# Designing a minibinder against Nitrospira archease

A phenylalanine sits in the middle of the binding site on the target, an archease from an unclassified Nitrospira. Its ring projects from a helix that also carries aliphatic and acidic side chains, with a strand running alongside. The binder has 84 residues and faces this surface with its third and fourth helices.

Target sequence: MTDDMGKAHRFLDEIVLGDLAFEATGNSVSELFAAAGLAVIEVMADPLTVETNWTKDCFLSESELEDLFFEWLNSIVFIKDVEGVVFHKVHAMVRQDSENNLWHLDATLTGDRVDAARQDLRTDVKAVTKHLFEIRHDESGWYARAVLDL

Starting binder sequence: MLSAEELIRRLREALERDDVAELAALFKEYGPYVGSKALGQLIAFLYEAVLRDGNPKARELLRRHRARVRASFDTMVRRFEAEQ

Computed backbone of the complex, before any changes:
């Protein structure tokens, strides 16, 4: 269920000291990836305070959807670290390539270089962990849960 | 252009020996083949920074993200083989 602002993710009570869990949903696998990506970027900074002077396209491929999802979320953390940025929005398109037994992600991350004077910076995310990591599809649509190492 | 077998061999040897110059060159040239061109370019950037001046921040980021660097090698090889 989305919240009142149309977000398709929610943060869960902390399960282990120093970690943060979230759930995400989507009507399509692409919407799920976008919702989860938004959750990760929101932990690091309030997106409403981040301008859009920086953009990067990200392309990933994996044989299993769960692995693609894991690499997607960890790629956000990697890009934040290397580029020294925080984010305003994400866009994600996921497709299955049955001929090559692959799943593909074409994503765009938009944001700006870190600037504590202008941005509400929150928490450094070190990694997305395999603890309680889940992605599934059922009658209600797509669902995922992930735990962030802070 | 290398064969898939030669690319695998060079990547494995460079990783084993921590051959920073070889890793930078391989990620710069072959990063786009595996659908990770943005990430491949960033990885190459980190290795180039280490090569250039032993950059301690770049070394720390490569260590922090070691699993991603390894996964990017595997993806690069898979996609390169599929195109050959």

All structures and outcomes here are computed, from predicted complexes judged at their interface, and none is measured.

At the start, binder L39, L42, I43 and L46 on helix 3 gather around that phenylalanine, target F78. On helix 4, binder R64, R68 and R78 form salt bridges with acidic side chains, and H65 hydrogen-bonds to target D81. Each design is built from the best one so far, called the reference, and compared with it. Substitutions are always in the binder, and target residues are marked as such.

1. S36F/A38Y ranks lower than the starting design. Loop residue S36 only grazes target F59 and L60, as A38 does target K56 and D57. With aromatic rings at both positions, the model cannot place the binder reliably. There may be too little room beside the strand, though neither ring is tested alone.

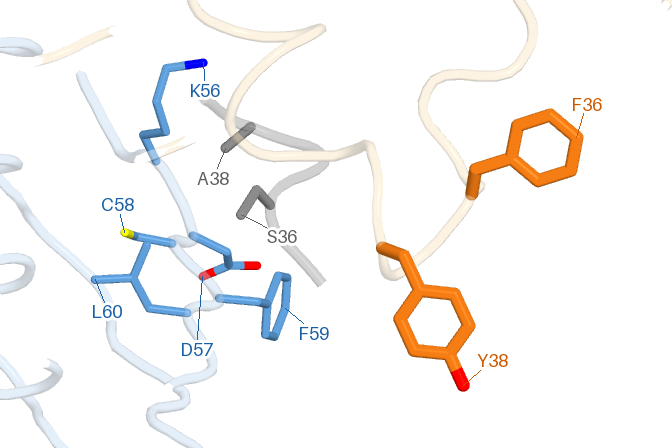
S36F and A38Y are shown beside target K56 to L60, with old side chains in gray, new ones in orange and target residues in blue. Each close-up shows one of several predicted models, with close polar atoms joined by dashes; the text goes by what most predictions agree on, which may be fewer bonds.

2. L42A/F45L/R68Q is predicted to impair binding. In the reference, L42 rests against target F78 and V82, F45 skims target V82, and R68 makes a salt bridge to target E71 and a hydrogen bond to target S75. The variant has no dependable pose. Glutamine cannot keep the charge pairing, which is one plausible cost among the three changes.

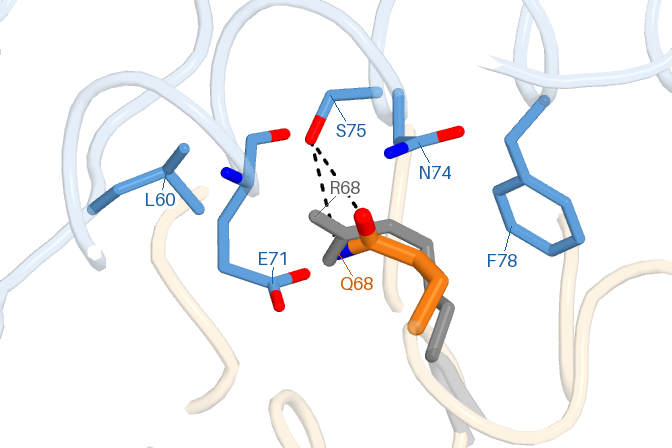
R68Q is shown with target E71, N74, S75 and F78.

3. F45L/R79Q ranks about level with the reference and is not kept. Leucine gives up the faint contact of F45 with target V82, while glutamine brushes target S61 just as arginine does. Binder L39 also loses contact with target S75. Both substituted positions are marginal in this pose, which probably explains the indifference.

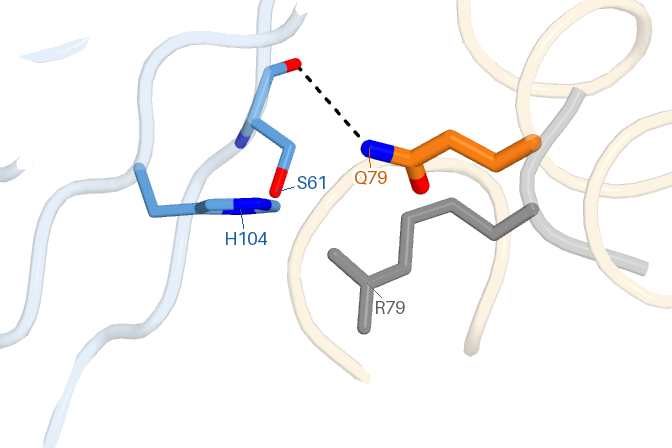
R79Q is shown near target S61 and H104.

4. L42A/P56E/R79Q outperforms the reference in silico by a wide margin. Alanine at 42 keeps the contact with target F78 but not V82, and the binder shifts. Q41 now hydrogen-bonds to the backbone of target D57 and F59 and lies against target C58, while L39 leaves target S75, F78 and I79. Q79 reaches the backbone of target N100 and rests on target L102. Position 56 has no steady contact before or after. A smaller residue at 42 may let helix 3 settle differently, but no substitution is isolated. All three carry forward in the new reference.

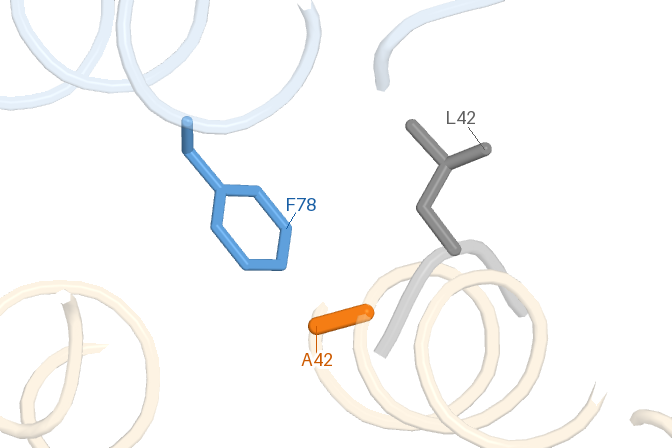
L42A is shown next to target F78.

5. For F45L/H65R/S72T, the predicted effect is strongly negative. F45 in the new reference sits among target K56, F78, I79 and E83, whereas S72 hardly meets the target. H65 lies against target V77 and F78 and hydrogen-bonds to target D81. No reliable complex emerges for the variant. Arginine may be too long for the histidine's niche, even though its charge suits the aspartate.

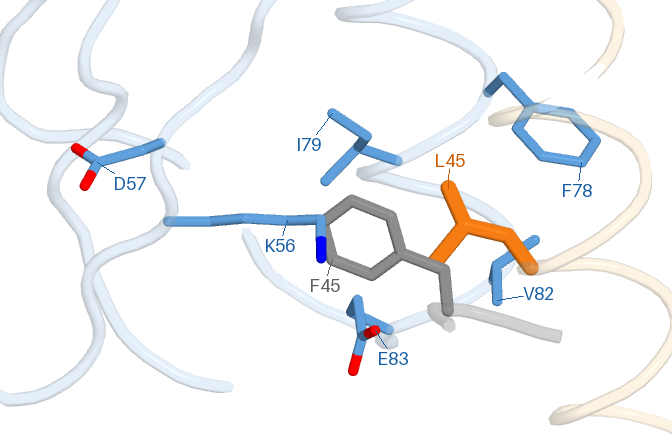
F45L is shown among target K56, F78, I79, V82 and E83.

6. K37G/Q79E ranks far lower. Glycine removes the side chain that lies on target F59. E79 exchanges the contacts with target N100 and L102 for a hydrogen bond to target S63, and its negative charge ends up near target E62, where repulsion is likely. The binder moves, and Q41 leaves the strand for target S75.

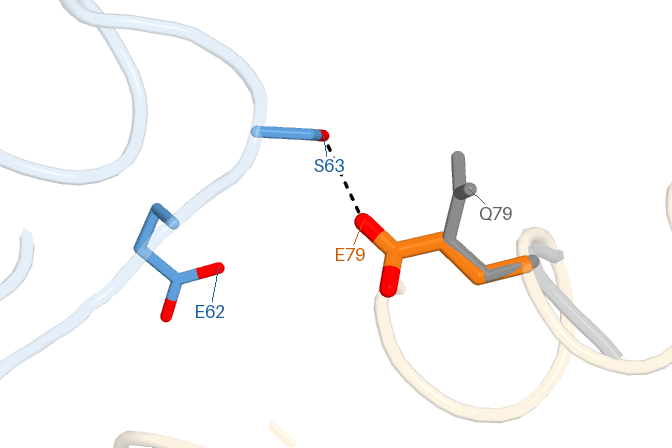
Q79E is shown with target E62 and S63.

7. Q41M/L46I is much less likely to bind, by the model. Methionine lacks the amide with which Q41 bonds to the strand backbone, and it only skims target C58 and L60. Isoleucine loses the contact of L46 with target F78. The pose shifts too, bringing R64 near the like charge of target K80. Either the polar or the hydrophobic loss could be responsible.

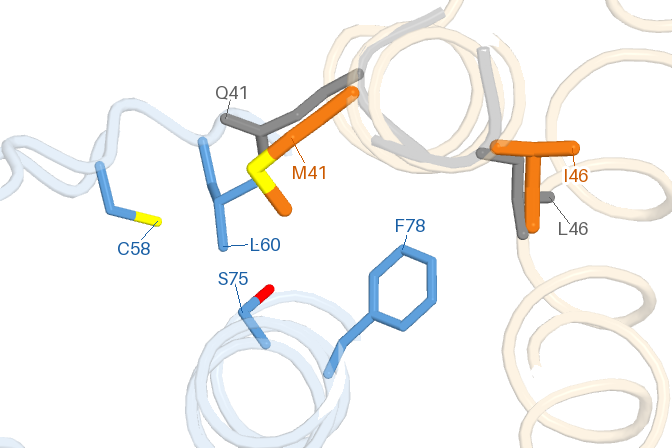
Q41M and L46I are shown with target C58, L60, S75 and F78.

8. L46Y/Q79M underperforms badly in silico. The substitutions replace a leucine on target F78 and a glutamine bonded to the backbone of target N100, and the binder's position becomes uncertain. Tyrosine may crowd the target ring, and a methionine side chain cannot stand in for the amide's hydrogen bond.

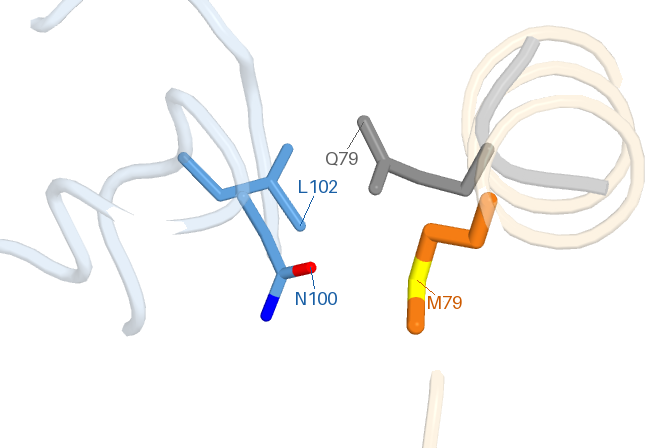
Q79M is shown beside target N100 and L102.

9. A42L/F45V/Q79N is predicted to impair binding severely. The restored leucine still meets target F78, but valine at 45 reaches only target F78 and V82, and the shorter N79 merely grazes target E62 and S63. As the binder shifts, K37 leaves target F59 and Q41 leaves target D57 and C58. Added bulk at 42 may be undoing the fit reached in design 4.

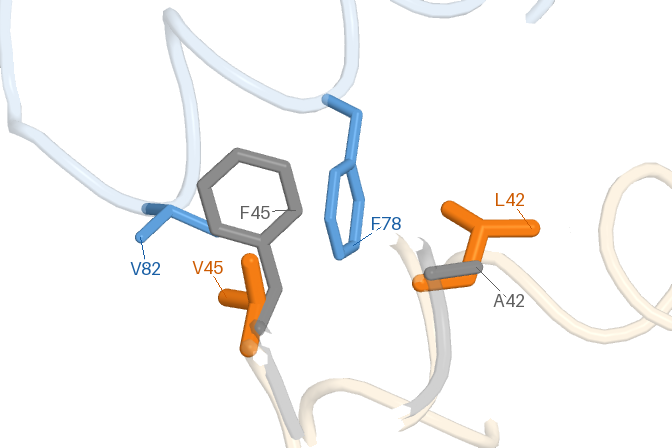
F45V and A42L are shown against target F78 and V82.

10. K37Y/R68M has a large negative predicted effect. Tyrosine does not take over the lysine's place on target F59. Methionine lies against target N74 and F78 but loses the hydrogen bond of R68 to target S75, and Q41 loses strand contacts in the altered pose. Together with design 2, this hints that arginine suits position 68, although both designs contain other changes.

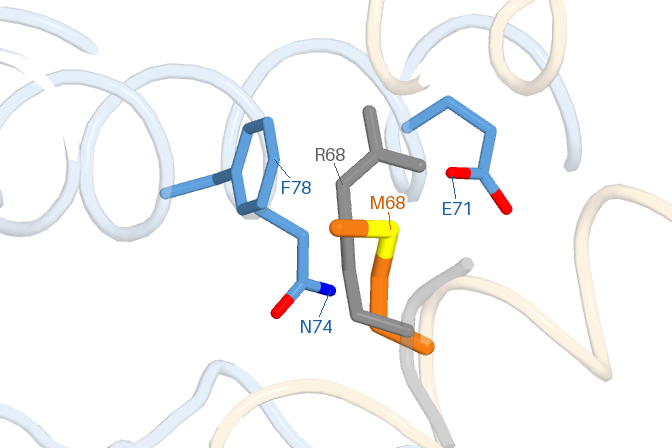
R68M is shown with target E71, N74 and F78.

11. A38W/Q41V/A42L ranks far below the reference. The two alanines sit against target L60 and F78 respectively, and Q41 bonds to the strand. The model settles on no convincing arrangement for the variant. Enlarging two closely fitted residues while removing the amide probably keeps helix 3 from seating.

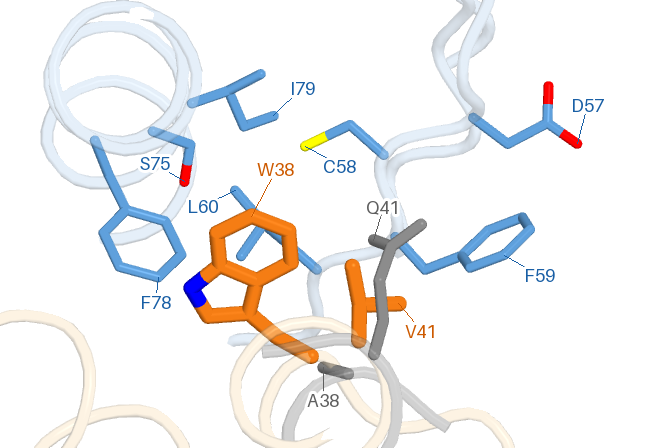
A38W and Q41V are shown with target D57 to L60, S75, F78 and I79.

12. With L46A/A49L/Q79H, the binder is far less likely to bind, by the model. L46A trims a side chain that touches target F78, A49L enlarges one at the edge of target V82, and Q79H replaces the amide bonded to target N100. The resulting pose is too uncertain to show which change matters.

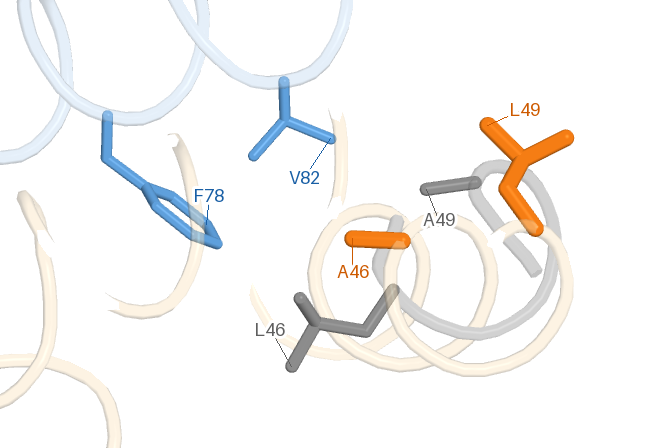
L46A and A49L are shown near target F78 and V82.

13. L46Y/R64A/V69I greatly underperforms the reference in silico. L46 and V69 both contact target F78 in the reference, and R64 forms a salt bridge with target D81 that alanine cannot make. The variant cannot be placed with confidence. Tyrosine at 46 also appears in design 8, so crowding is a reasonable suspicion, alongside the missing charge.

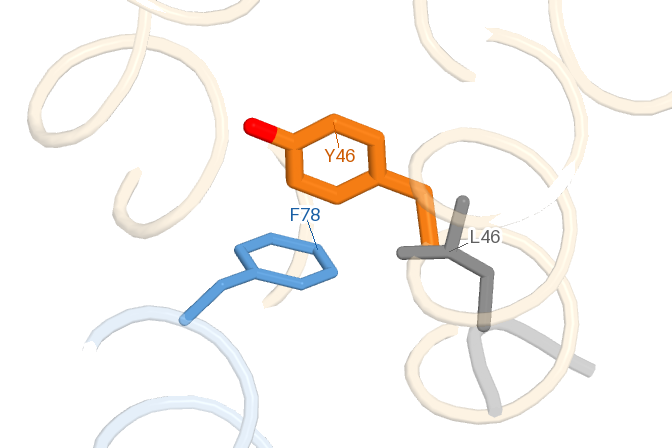
L46Y is shown beside target F78.

14. The predicted effect of A42F/Q79N is strongly negative. Phenylalanine still touches target F78, and N79 bonds to target S63 in place of N100. The binder is displaced, with K37 moving from target F59 to L60 and Q41 leaving target D57 and C58. As in designs 9 and 11, a larger residue at 42 accompanies a large drop, suggesting that helix 3 needs a close approach here.

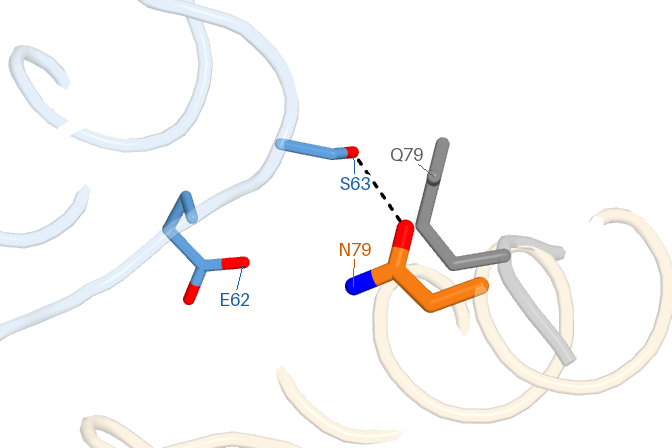
Q79N is shown with target E62 and S63.

15. K37R/S72V is predicted to impair binding greatly. K37 lies on target F59, while S72 has only glancing contact with target L60 and E62. The variant yields no trustworthy pose. Arginine keeps the charge and valine adds little bulk, so the contacts do not explain a loss of this size.

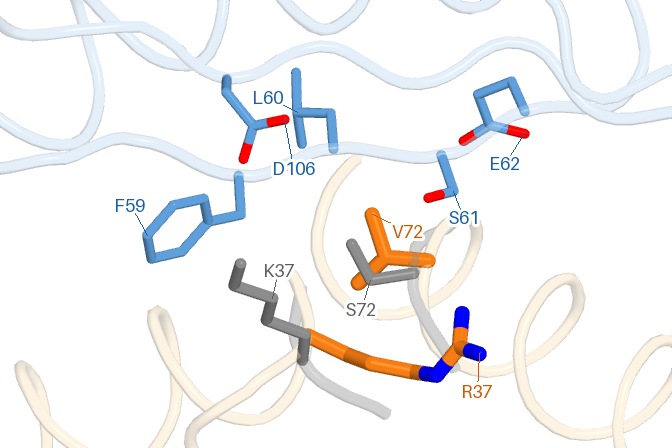
K37R and S72V are shown with target F59 to E62 and D106.

16. F45L/V69F is predicted to improve binding. Leucine keeps target F78 and I79 while giving up target K56 and E83, and F69 puts an aromatic ring where valine meets target F78. The binder shifts so that A38 meets target E71, Q41 lies on target L60, and R52 gains a salt bridge with target E83. K37 leaves target F59 and Q41 leaves target D57 and C58, so those strand contacts, also lost in several poorer designs, appear dispensable. F45L brings no gain in its earlier combinations, which makes F69 or the pairing a plausible cause, but neither is isolated. Both substitutions enter the reference.

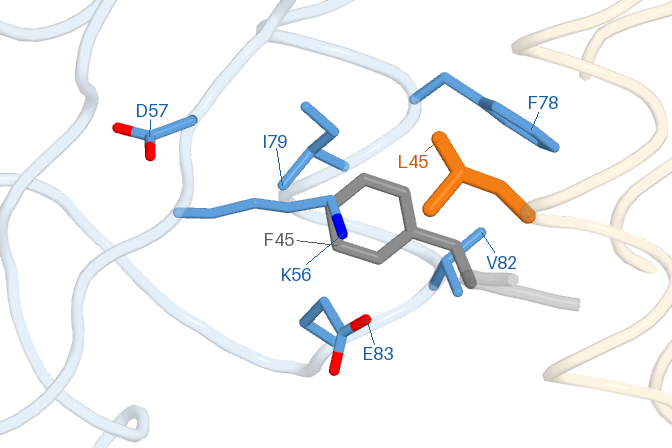
F45L is shown with target K56, F78, I79, V82 and E83.

17. E48K/L61F/A71D ranks much lower. E48K should relieve a like-charge approach to target E83, yet the model finds no reliable complex. L61 fits against target D81 and V82, and A71 against target F70. A bulky ring at 61, or an aspartate at 71 facing an already acidic helix, may outweigh any benefit.

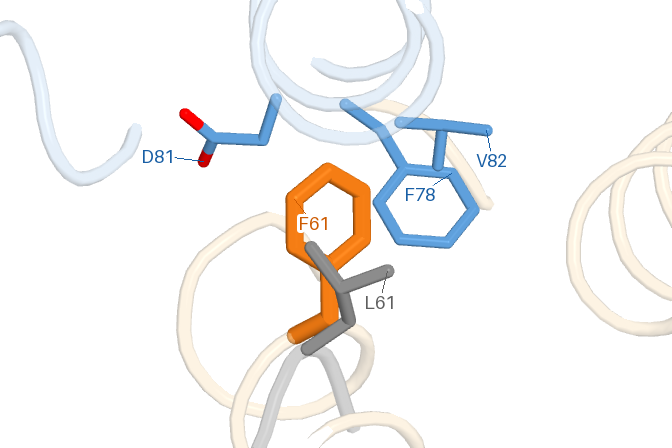
L61F is shown near target F78, D81 and V82.

18. H65V/R78Y makes binding much less likely, by the model. Valine cannot supply the hydrogen bond from H65 to target D81, and tyrosine cannot form the salt bridge from R78 to target D67. Losing polar anchors at two distant points on helix 4 may be why the binder no longer has a well-defined position.

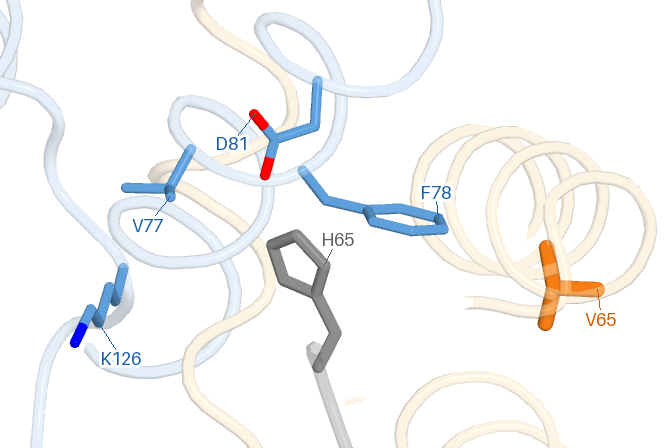
H65V is shown with target V77, F78, D81 and K126.

19. A38L/A49I/L61N underperforms markedly in silico. A38 touches target E71 and bonds through its own backbone to target E62, whereas L38 holds no steady contact. N61 keeps target D81 but loses V82, which I49 now meets. In the shifted pose, A42 leaves target F78 and Q41 leaves target L60. The gains, including R68 against target F78, apparently do not make up for this.

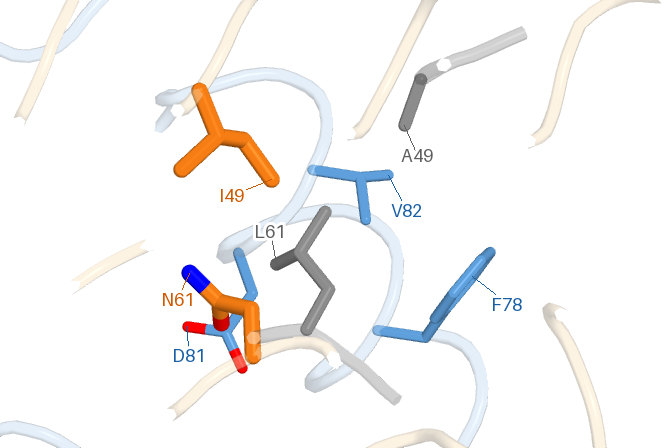
L61N and A49I are shown with target F78, D81 and V82.

The best design overall is design 16, which carries L42A/F45L/P56E/V69F/R79Q relative to the start. It ranks far higher than the starting binder, and its interface is predicted with confidence.

Final binder sequence: MLSAEELIRRLREALERDDVAELAALFKEYGPYVGSKALGQAIALLYEAVLRDGNEKARELLRRHRARFRASFDTMVRQFEAEQ

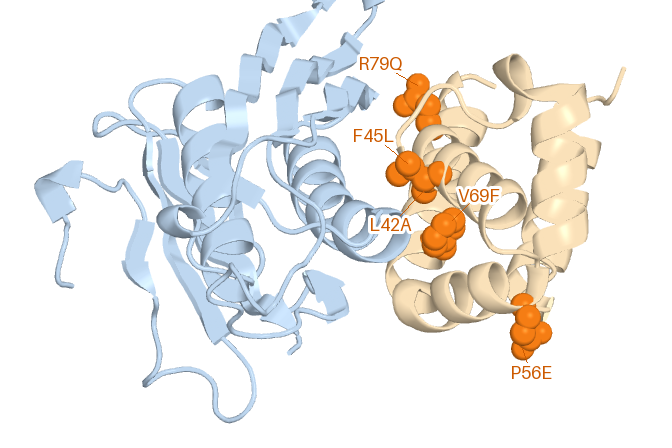
The whole final complex is shown with the target in pale blue, the binder in pale orange and the side chains that differ from the start as orange spheres.

The predictions favor a closely fitted hydrophobic cluster around target F78: a small residue at binder position 42, leucine at 45 paired with phenylalanine at 69, and histidine at 65, which also hydrogen-bonds to target D81. Binder L61 extends this cover to target V82, while the small A38 and A71 lie against target E71 and F70 respectively. Binder E56 and Q79 are retained, but neither is a steady part of the final interface.

Around that core, the predictions favor arginines facing the target's acidic residues. Binder R52 pairs with target E83, R64 with target D81 and D124, R68 with target E71, and R78 with target D67. They disfavor designs that add bulk at 38 or 42, replace leucine at 46 or 61, remove the polar anchors of helix 4, or bring new negative charge toward the acidic surface. Because every design changes several residues together, these preferences are inferences from combinations.